The starting design is a nanobody set against RsfS, a ribosomal silencing factor from Chloroflexota. Its CDR3 lies across the target's strands and a neighbouring helix, framework residues cover that helix's end, and CDR1 and CDR2 meet an adjacent loop. All structures and binding effects here are computed estimates that would need experimental confirmation.

Target: MNKLENSNSLDLSRRIVDIASDQKADDILLLDVRSQIYYTDFLVFFSMDTDRQINAVVRDIESQLKANGNTLYTKEGLAENGWVVMDFFDVIVHIFKPEVREIYQLEKFFEFGTELVRMI

Starting nanobody: QVQLQESGGGLVQAGGSLRLSCAASGSTSSILRNGWYRQAPGKEREQVAGISSDGVTGYADSVKGRFTISRDNDTVYLQMNSLKPEDTAVYYCAALVPRGGSIAMTIPYWGQGTQVTVSS

Computed backbone of the complex, before any changes:
């Protein structure tokens, strides 16, 4: 593991966790997936109850990370559909309403990744 | 966009072997990761094995050394050796497929499941 690469993308993922926690997100999970998939280094999952909360945390993440020079590559999904994805290259963020998260159970595809953060 | 069909389940004595197959059809060239999952009555579904499109594999601790996941074109296999009664479950194959223009938003597709019963 390269310390410089690990420092940059890991720091980014931890900042996203902090933003989500400050916005009162539920069930925050940070996974290191470098041993399991090739297209990203870290996955962040968390839940928000309402469209408004999702839109607010998305704006907050995007704004704070842009101010620090972290470029959002893509954003997909709609708060109204209960699932939004933000792709920062080495970190991918999945924001779900709880009921949509339970339907997809996407994190179960990465159970062999290393769990760095779990916050209820 | 992707359909998955499991086969190869059945009844087997403890210590025996089974080979499960999962044939994929549809837009299969975009599959990022395949997996085998299982669910016993009254239990949560758990990932048993996974394989990424670049060939990296992972296994649950409970099956390491006994189960092998592999892929040949559009068919994913799970070779299950030294079966135990605790392996009794419905086994599901699954695939993660990108939605849209980026690999960040991935949709899980599931097969219908195949029963594996291991008698003591």
């Amino acid at each position: 593991m390269n310390k410089l690469e690990n420092s940059n993308s890991l720091d980014l993922s931890r900042r996203i966790v902090d933003i989500a926690s400050d916005q009162k997100a539920d069930d925050i999970l940070l996974l290191d997936v470098r041993s399991q998939i090739y297209y990203t280094d870290f996955l962040v999952f968390f839940s928000m109850d309402t469209d408004r909360q999702i839109n607010a945390v998305v704006r907050d993440i995007e704004s704070q990370l842009k101010a620090n020079g972290n470029t959002l590559y893509t954003k997909e999904g709609l708060a109204e559909n209960g699932w939004v994805v933000m792709d920062f290259f080495d970190v991918i963020v999945h924001i779900f309403k709880p009921e949509v998260r339970e339907i997809y159970q996407l994190e179960k595809f990465f159970e062999f990744g290393t769990e760095l953060v779990r916050m209820i | 966009q992707v359909q998955l069909q499991e086969s190869g389940g059945g009844l087997v004595q403890a210590g025996g072997s089974l080979r499960l197959s999962c044939a994929a059809s549809g837009s299969t060239s975009s599959i990022l990761r395949n997996g085998w999952y299982r669910q016993a009555p009254g239990k949560e579904r758990e990932q048993v094995a996974g394989i990424s499109s670049d060939g990296v594999t992972g296994y649950a601790d409970s099956v390491k050394g006994r189960f092998t996941i592999s892929r040949d074109n559009d068919t994913v296999y799970l070779q299950m050796n030294s079966l135990k009664p605790e392996d009794t479950a419905v086994y599901y194959c699954a695939a993660l497929v990108p939605r849209g223009g980026s690999i960040a938003m991935t949709i899980p597709y599931w097969g219908q499941g195949t029963q594996v019963t291991v008698s003591s």

Numbering is sequential along each chain, with no antibody scheme. Each step changes the parent sequence, the best design so far.

The first step is p.Ser53Ala/p.Asp54Glu/p.Pro108Glu. In CDR2, Ser53 grazes the target's Tyr38 and Asp54 rests on it, while Pro108 in CDR3 lies against target Tyr104 and Phe109. With these applied, predicted binding is greatly reduced, and no reliable pose emerges. A charge in place of proline may suit those aromatic rings poorly, but the changes cannot be separated.

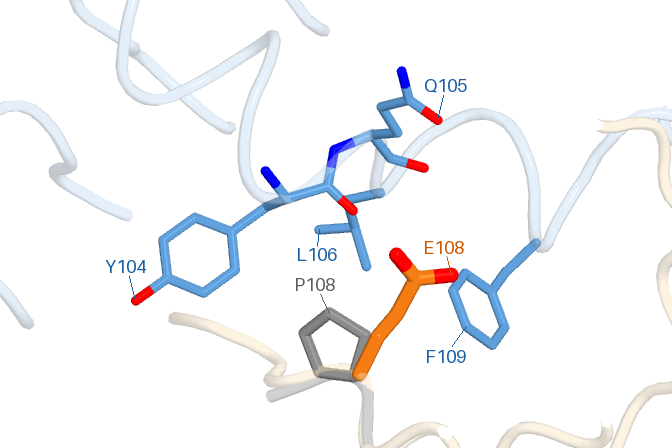
The p.Pro108Glu change overlaid on the parent pose near target Tyr104 and Phe109, with the old side chain gray, the new one orange and target residues blue. The close-ups each come from a single predicted structure, whose polar contacts are dashed; some don't hold up in repeat predictions, and the text doesn't count them.

Next, p.Thr106Tyr changes a CDR3 residue that only brushes target Trp83 and Leu106. Relative to the parent sequence, it greatly weakens the predicted association. The binder has no dependable placement, so contacts cannot explain why.

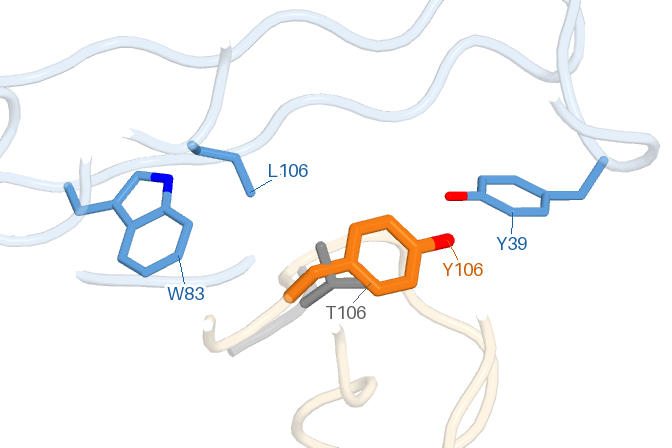
The p.Thr106Tyr change with target Tyr39, Trp83 and Leu106.

Its neighbour Met105 lies on target Glu76, Trp83 and Val85. With p.Met105Phe, the modelled binder appears to bind about as tightly. The ring meets the same residues, suggesting that either large hydrophobic side chain serves. The parent keeps methionine.

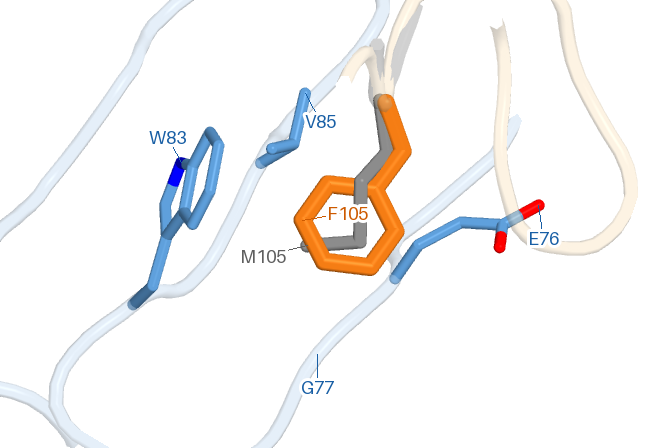
The p.Met105Phe change with target Glu76, Trp83 and Val85.

The step p.Leu96Ala/p.Ser102Tyr/p.Ala104Ile is all in CDR3. Leu96 sits against target Leu106, Phe109 and Phe110, Ser102 hydrogen-bonds to target Glu76, and Ala104 touches target Asp87 and Ile92. The combination yields a far looser predicted binder, with no settled pose. Lost hydrophobic packing, a lost hydrogen bond or crowding could each contribute.

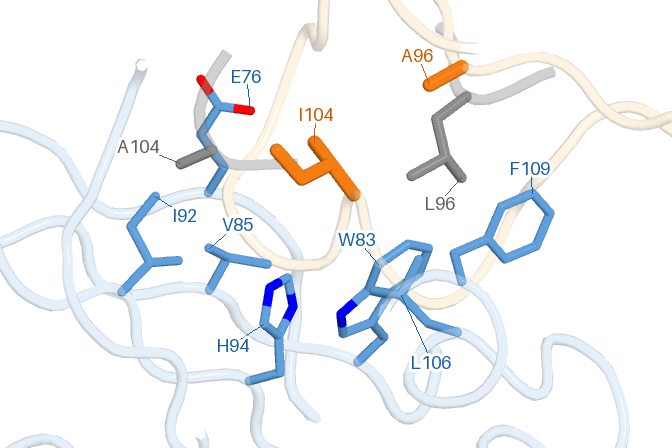
The p.Leu96Ala and p.Ala104Ile changes overlaid on the parent pose, with target Val85, Ile92, Leu106 and Phe109.

Back at the methionine on target Glu76, Trp83 and Val85, the change is p.Met105Val. Predicted binding worsens, and the pose becomes uncertain. Since phenylalanine is tolerated, short, branched valine probably lacks the reach to cover this patch.

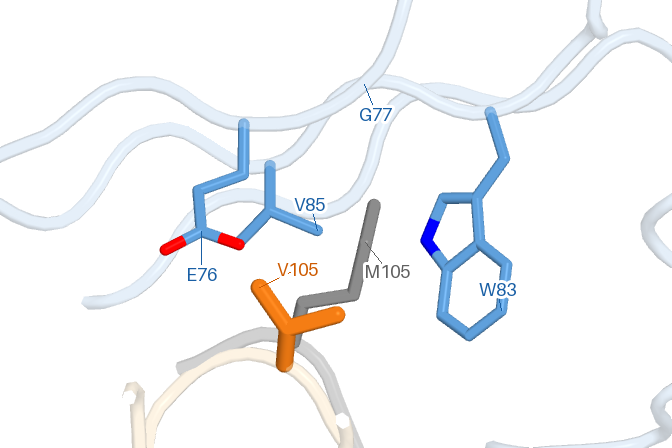
The p.Met105Val change with target Glu76, Trp83 and Val85.

With p.Ser53Phe, which replaces the serine skimming target Tyr38, binding is predicted to be reduced. The ring does stack up against Tyr38, but the binder's Arg33 loses a hydrogen bond to target Gln36. The extra bulk may unsettle the surrounding fit.

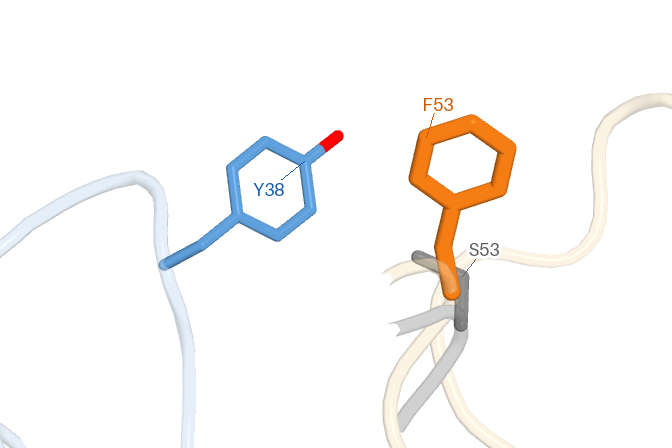
The p.Ser53Phe change with target Tyr38.

Gly50, in CDR2, makes only glancing contact with target Phe112. Relative to the parent sequence, p.Gly50Arg weakens the computed association. No convincing pose results, perhaps because a long, charged side chain has no room here.

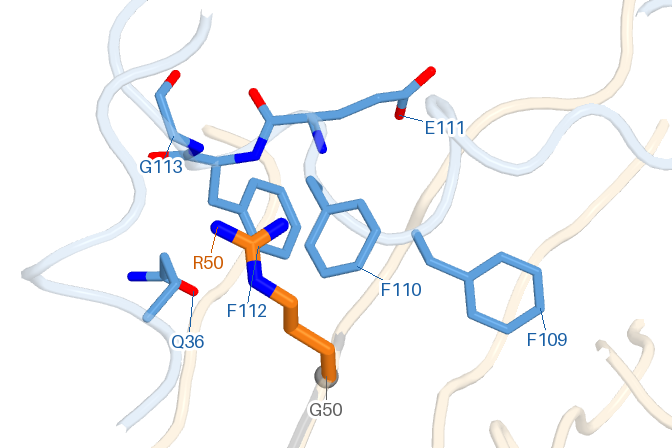
The p.Gly50Arg change overlaid on the parent pose, with target Gln36, Phe110 and Phe112.

Ile103, in CDR3, leans on target Tyr39. With p.Ile103Leu, the binder appears in the model to bind just as tightly. Leucine keeps that contact, as one might expect of an isomer, and the backbone of binder Arg45 gains a hydrogen bond to target Lys108 without evident benefit. Isoleucine stays.

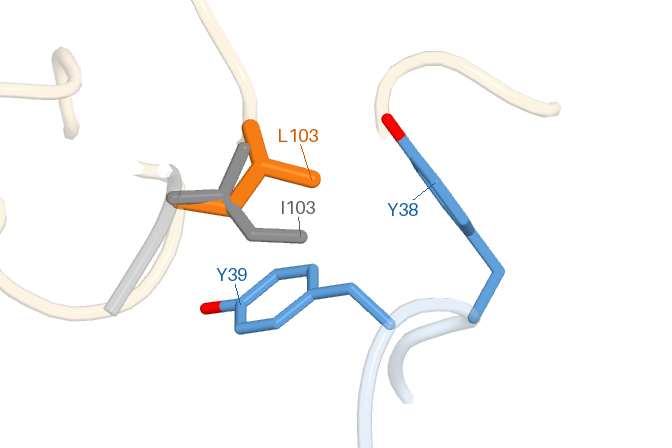
The p.Ile103Leu change with target Tyr38 and Tyr39.

The change p.Ser52Phe removes a CDR2 hydroxyl that bonds to the backbone of target Gln36. It yields a looser predicted binder. The ring lies on target Gln36 and Ile37, and binder Leu32 reaches target Tyr38. However, binder Arg33 loses its bonds to Gln36 and binder Ala60 leaves target Phe112, so the ring probably displaces more than it adds.

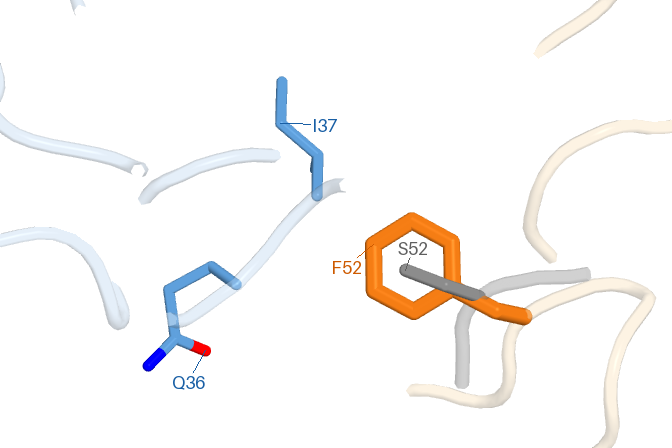
The p.Ser52Phe change with target Gln36 and Ile37.

Ala94, at the base of CDR3, touches target Phe109. Computed binding with p.Ala94Leu worsens sharply, leaving no trustworthy pose. The binder's Tyr37, Leu96, Pro108 and Trp110 also surround that ring in the parent, so leucine likely overfills the space.

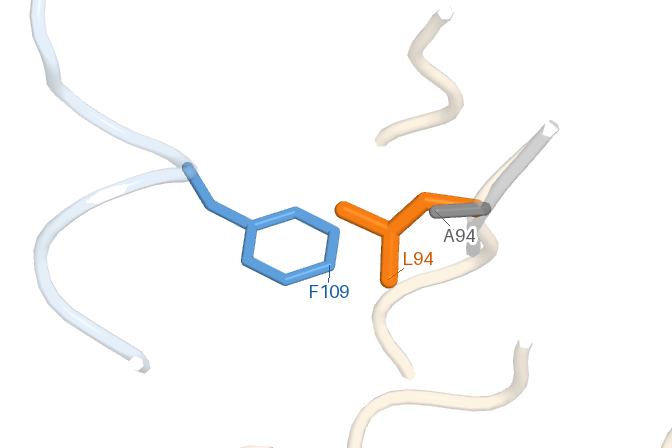
The p.Ala94Leu change overlaid on the parent pose, with target Phe109.

Then comes p.Asn34Met/p.Gly100Arg/p.Thr106Trp. Asn34 in CDR1 and Gly100 in CDR3 have no lasting target contact, and Thr106 just reaches target Trp83 and Leu106. With these applied, predicted binding is enhanced, and this becomes the parent sequence. Met34 and Arg100 make no steady contact either, while Trp106 settles against target Leu43, Ile92, Leu106 and Phe110. Nearby, binder Ile103 trades target Tyr39 for Tyr73 and gains a backbone bond to Glu76, and binder Ala104 leaves target Asp87. Framework Gln47 adds a bond to the backbone of target Glu111. Filling a hydrophobic hollow with the indole is a plausible explanation, though tryptophan is never tested alone.

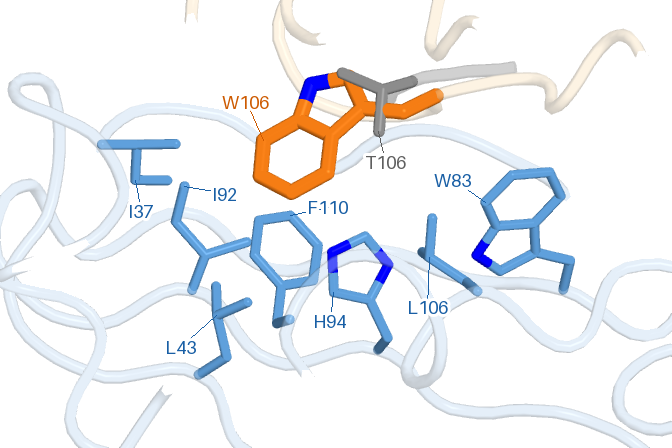
The p.Thr106Trp change with target Leu43, Ile92, Leu106 and Phe110.

In p.Asp54Asn/p.Ala104Ser/p.Trp106Tyr, the outgoing aspartate rests on target Tyr38, the alanine's backbone bonds to target Glu76, and the tryptophan occupies that hollow. Relative to the parent sequence, the predicted association weakens. Asn54 keeps its contact and Ser104 bonds to target Asp87, but Tyr106 lies on target Tyr39 instead, and Gln47 loses its added bond. Both designs with Tyr106 fare poorly, hinting that the hollow disfavors a phenol, although the other changes may matter here.

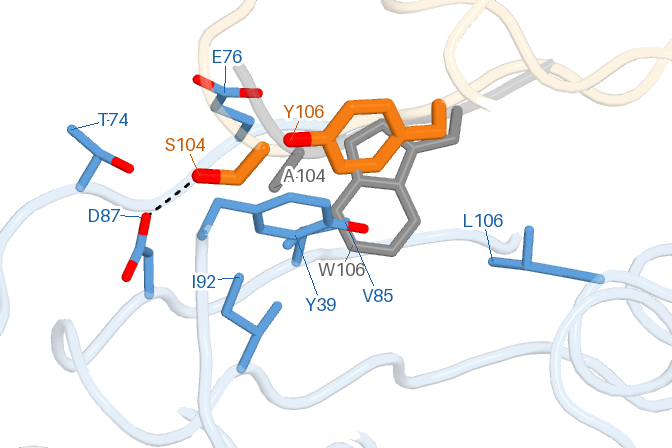
The p.Trp106Tyr and p.Ala104Ser changes with target Tyr39, Glu76, Asp87 and Ile92.

Val56, in CDR2, touches target Gln36. With p.Val56Arg, the modelled binder appears to bind more tightly, and the change is carried forward. Arginine stretches along the target loop from Ser35 to Tyr38 and hydrogen-bonds to the backbone of Arg34 and Ile37. This wider coverage seems to outweigh a lost contact between binder Tyr37 and target Lys108.

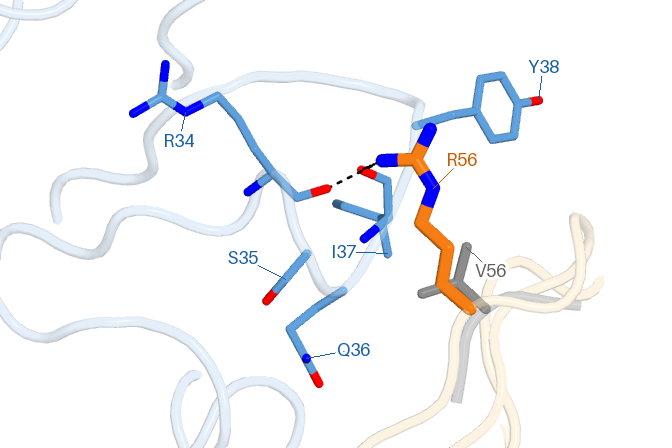
The p.Val56Arg change with the target loop from Arg34 to Tyr38.

The change p.Arg56Phe replaces that arginine, with its loop packing and backbone bonds. It yields a predicted binder roughly equivalent to the parent sequence, which is retained. Phenylalanine covers the same stretch without hydrogen bonds, while binder Leu32 slips off target Tyr39. Coverage therefore probably matters more than charge.

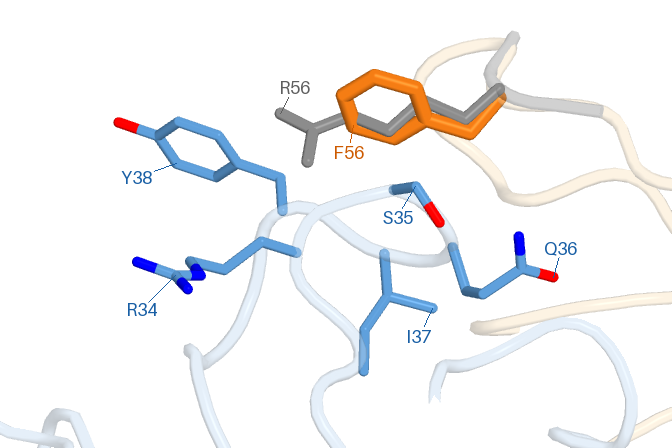
The p.Arg56Phe change with the target loop from Arg34 to Tyr38.

Ile107, in CDR3, packs against target Trp83 and Tyr104. Predicted binding with p.Ile107Arg worsens greatly. Arginine keeps both partners and bonds to Tyr104, and binder Arg100 reaches target Tyr39 and Tyr73. Yet the binder's Asp54, Ser102 and Ile103 lose their holds on target Tyr38, Glu76 and Tyr73, respectively. Accommodating a charge at this aromatic site may pull CDR3 out of position.

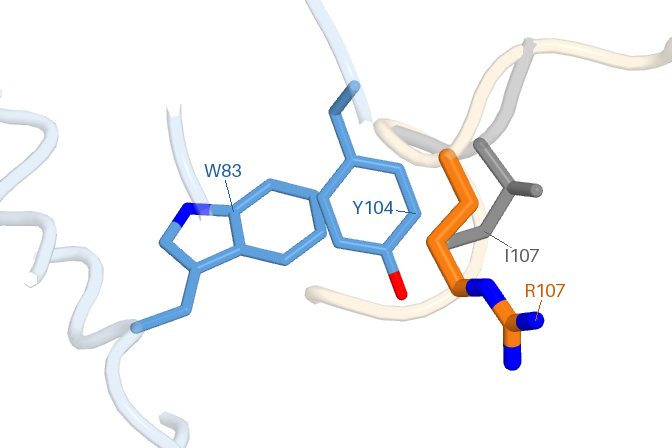
The p.Ile107Arg change with target Trp83 and Tyr104.

Arg33, in CDR1, hydrogen-bonds to target Gln36 and to the backbone of both Gln36 and Phe109. With p.Arg33Phe applied, binding is expected to be reduced. The ring touches Phe109 but makes none of those bonds, and binder Trp106 loses contact with target Leu106. A rigid ring may fit awkwardly here.

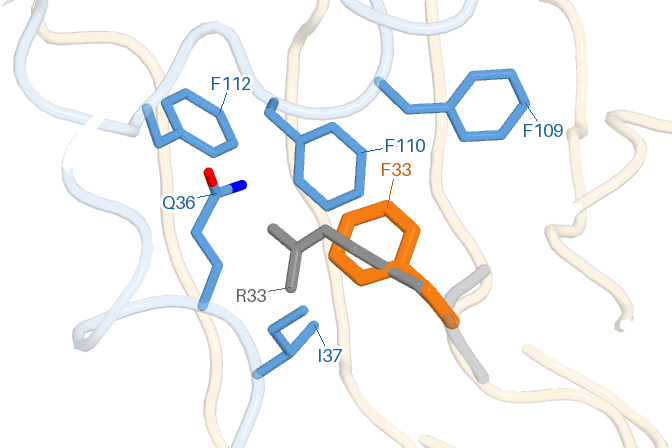
The p.Arg33Phe change with target Gln36, Phe109 and Phe110.

The change p.Arg33Leu removes the same bonds to target Gln36 and Phe109. Relative to the parent sequence, it strengthens the predicted association and is kept. Leucine also packs against Phe109. Binder Ser52 regains its bond to the backbone of target Gln36, while the backbone of binder Gln47 loses one to target Glu111. Arginine's bonds are evidently dispensable, and leucine probably supplies hydrophobic contact without phenylalanine's bulk.

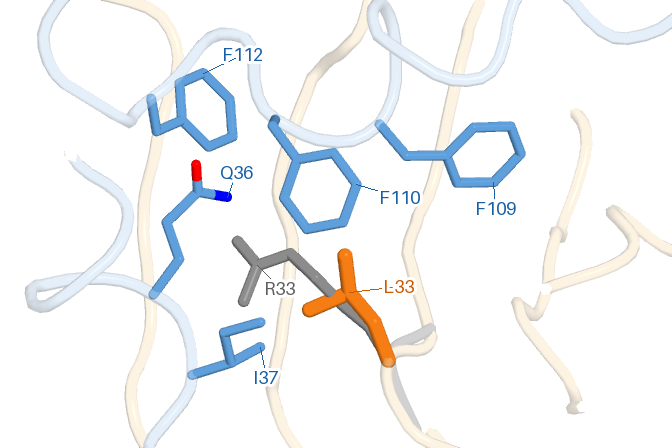
The p.Arg33Leu change with target Gln36, Phe109 and Phe110.

The best design is thus p.Arg33Leu/p.Asn34Met/p.Val56Arg/p.Gly100Arg/p.Thr106Trp, predicted to bind far better than the start, with a confidently modelled interface.

Final nanobody: QVQLQESGGGLVQAGGSLRLSCAASGSTSSILLMGWYRQAPGKEREQVAGISSDGRTGYADSVKGRFTISRDNDTVYLQMNSLKPEDTAVYYCAALVPRRGSIAMWIPYWGQGTQVTVSS

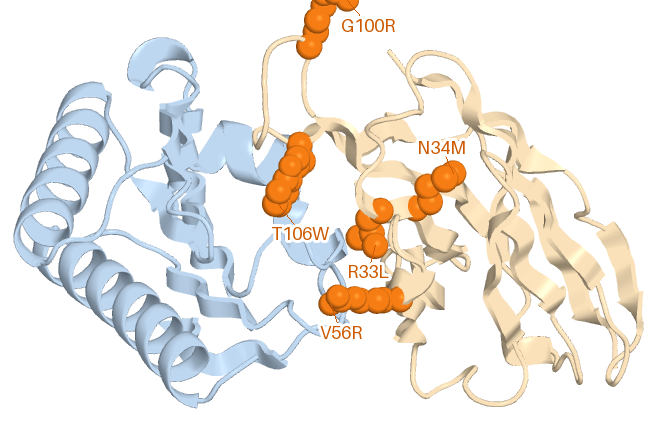
The final complex, with the target pale blue, the binder pale orange and side chains that differ from the start as orange spheres.

For this target, the predictions favor closely fitted hydrophobic packing. Around target Phe109, that means binder Leu33 and a small Ala94, alongside the retained Tyr37, Leu96, Pro108 and Trp110. Across the target's strands, they favor methionine or phenylalanine at binder position 105, isoleucine or leucine at 103 and isoleucine at 107. Tryptophan at 106 probably helps too, though it arrives together with Met34 and Arg100. Binder position 56 needs a large side chain, arginine or phenylalanine, to cover the target's Ser35 to Tyr38 loop. Hydrogen bonds from binder Ser52 to target Gln36, and from CDR3 to target Glu76, complete the modelled interface.

The predictions argue against bulk at binder positions 50, 52, 53 and 94, and against phenylalanine at 33, valine at 105, tyrosine at 106 and arginine at 107. A new contact seems to be worth little if it disturbs the fit around it.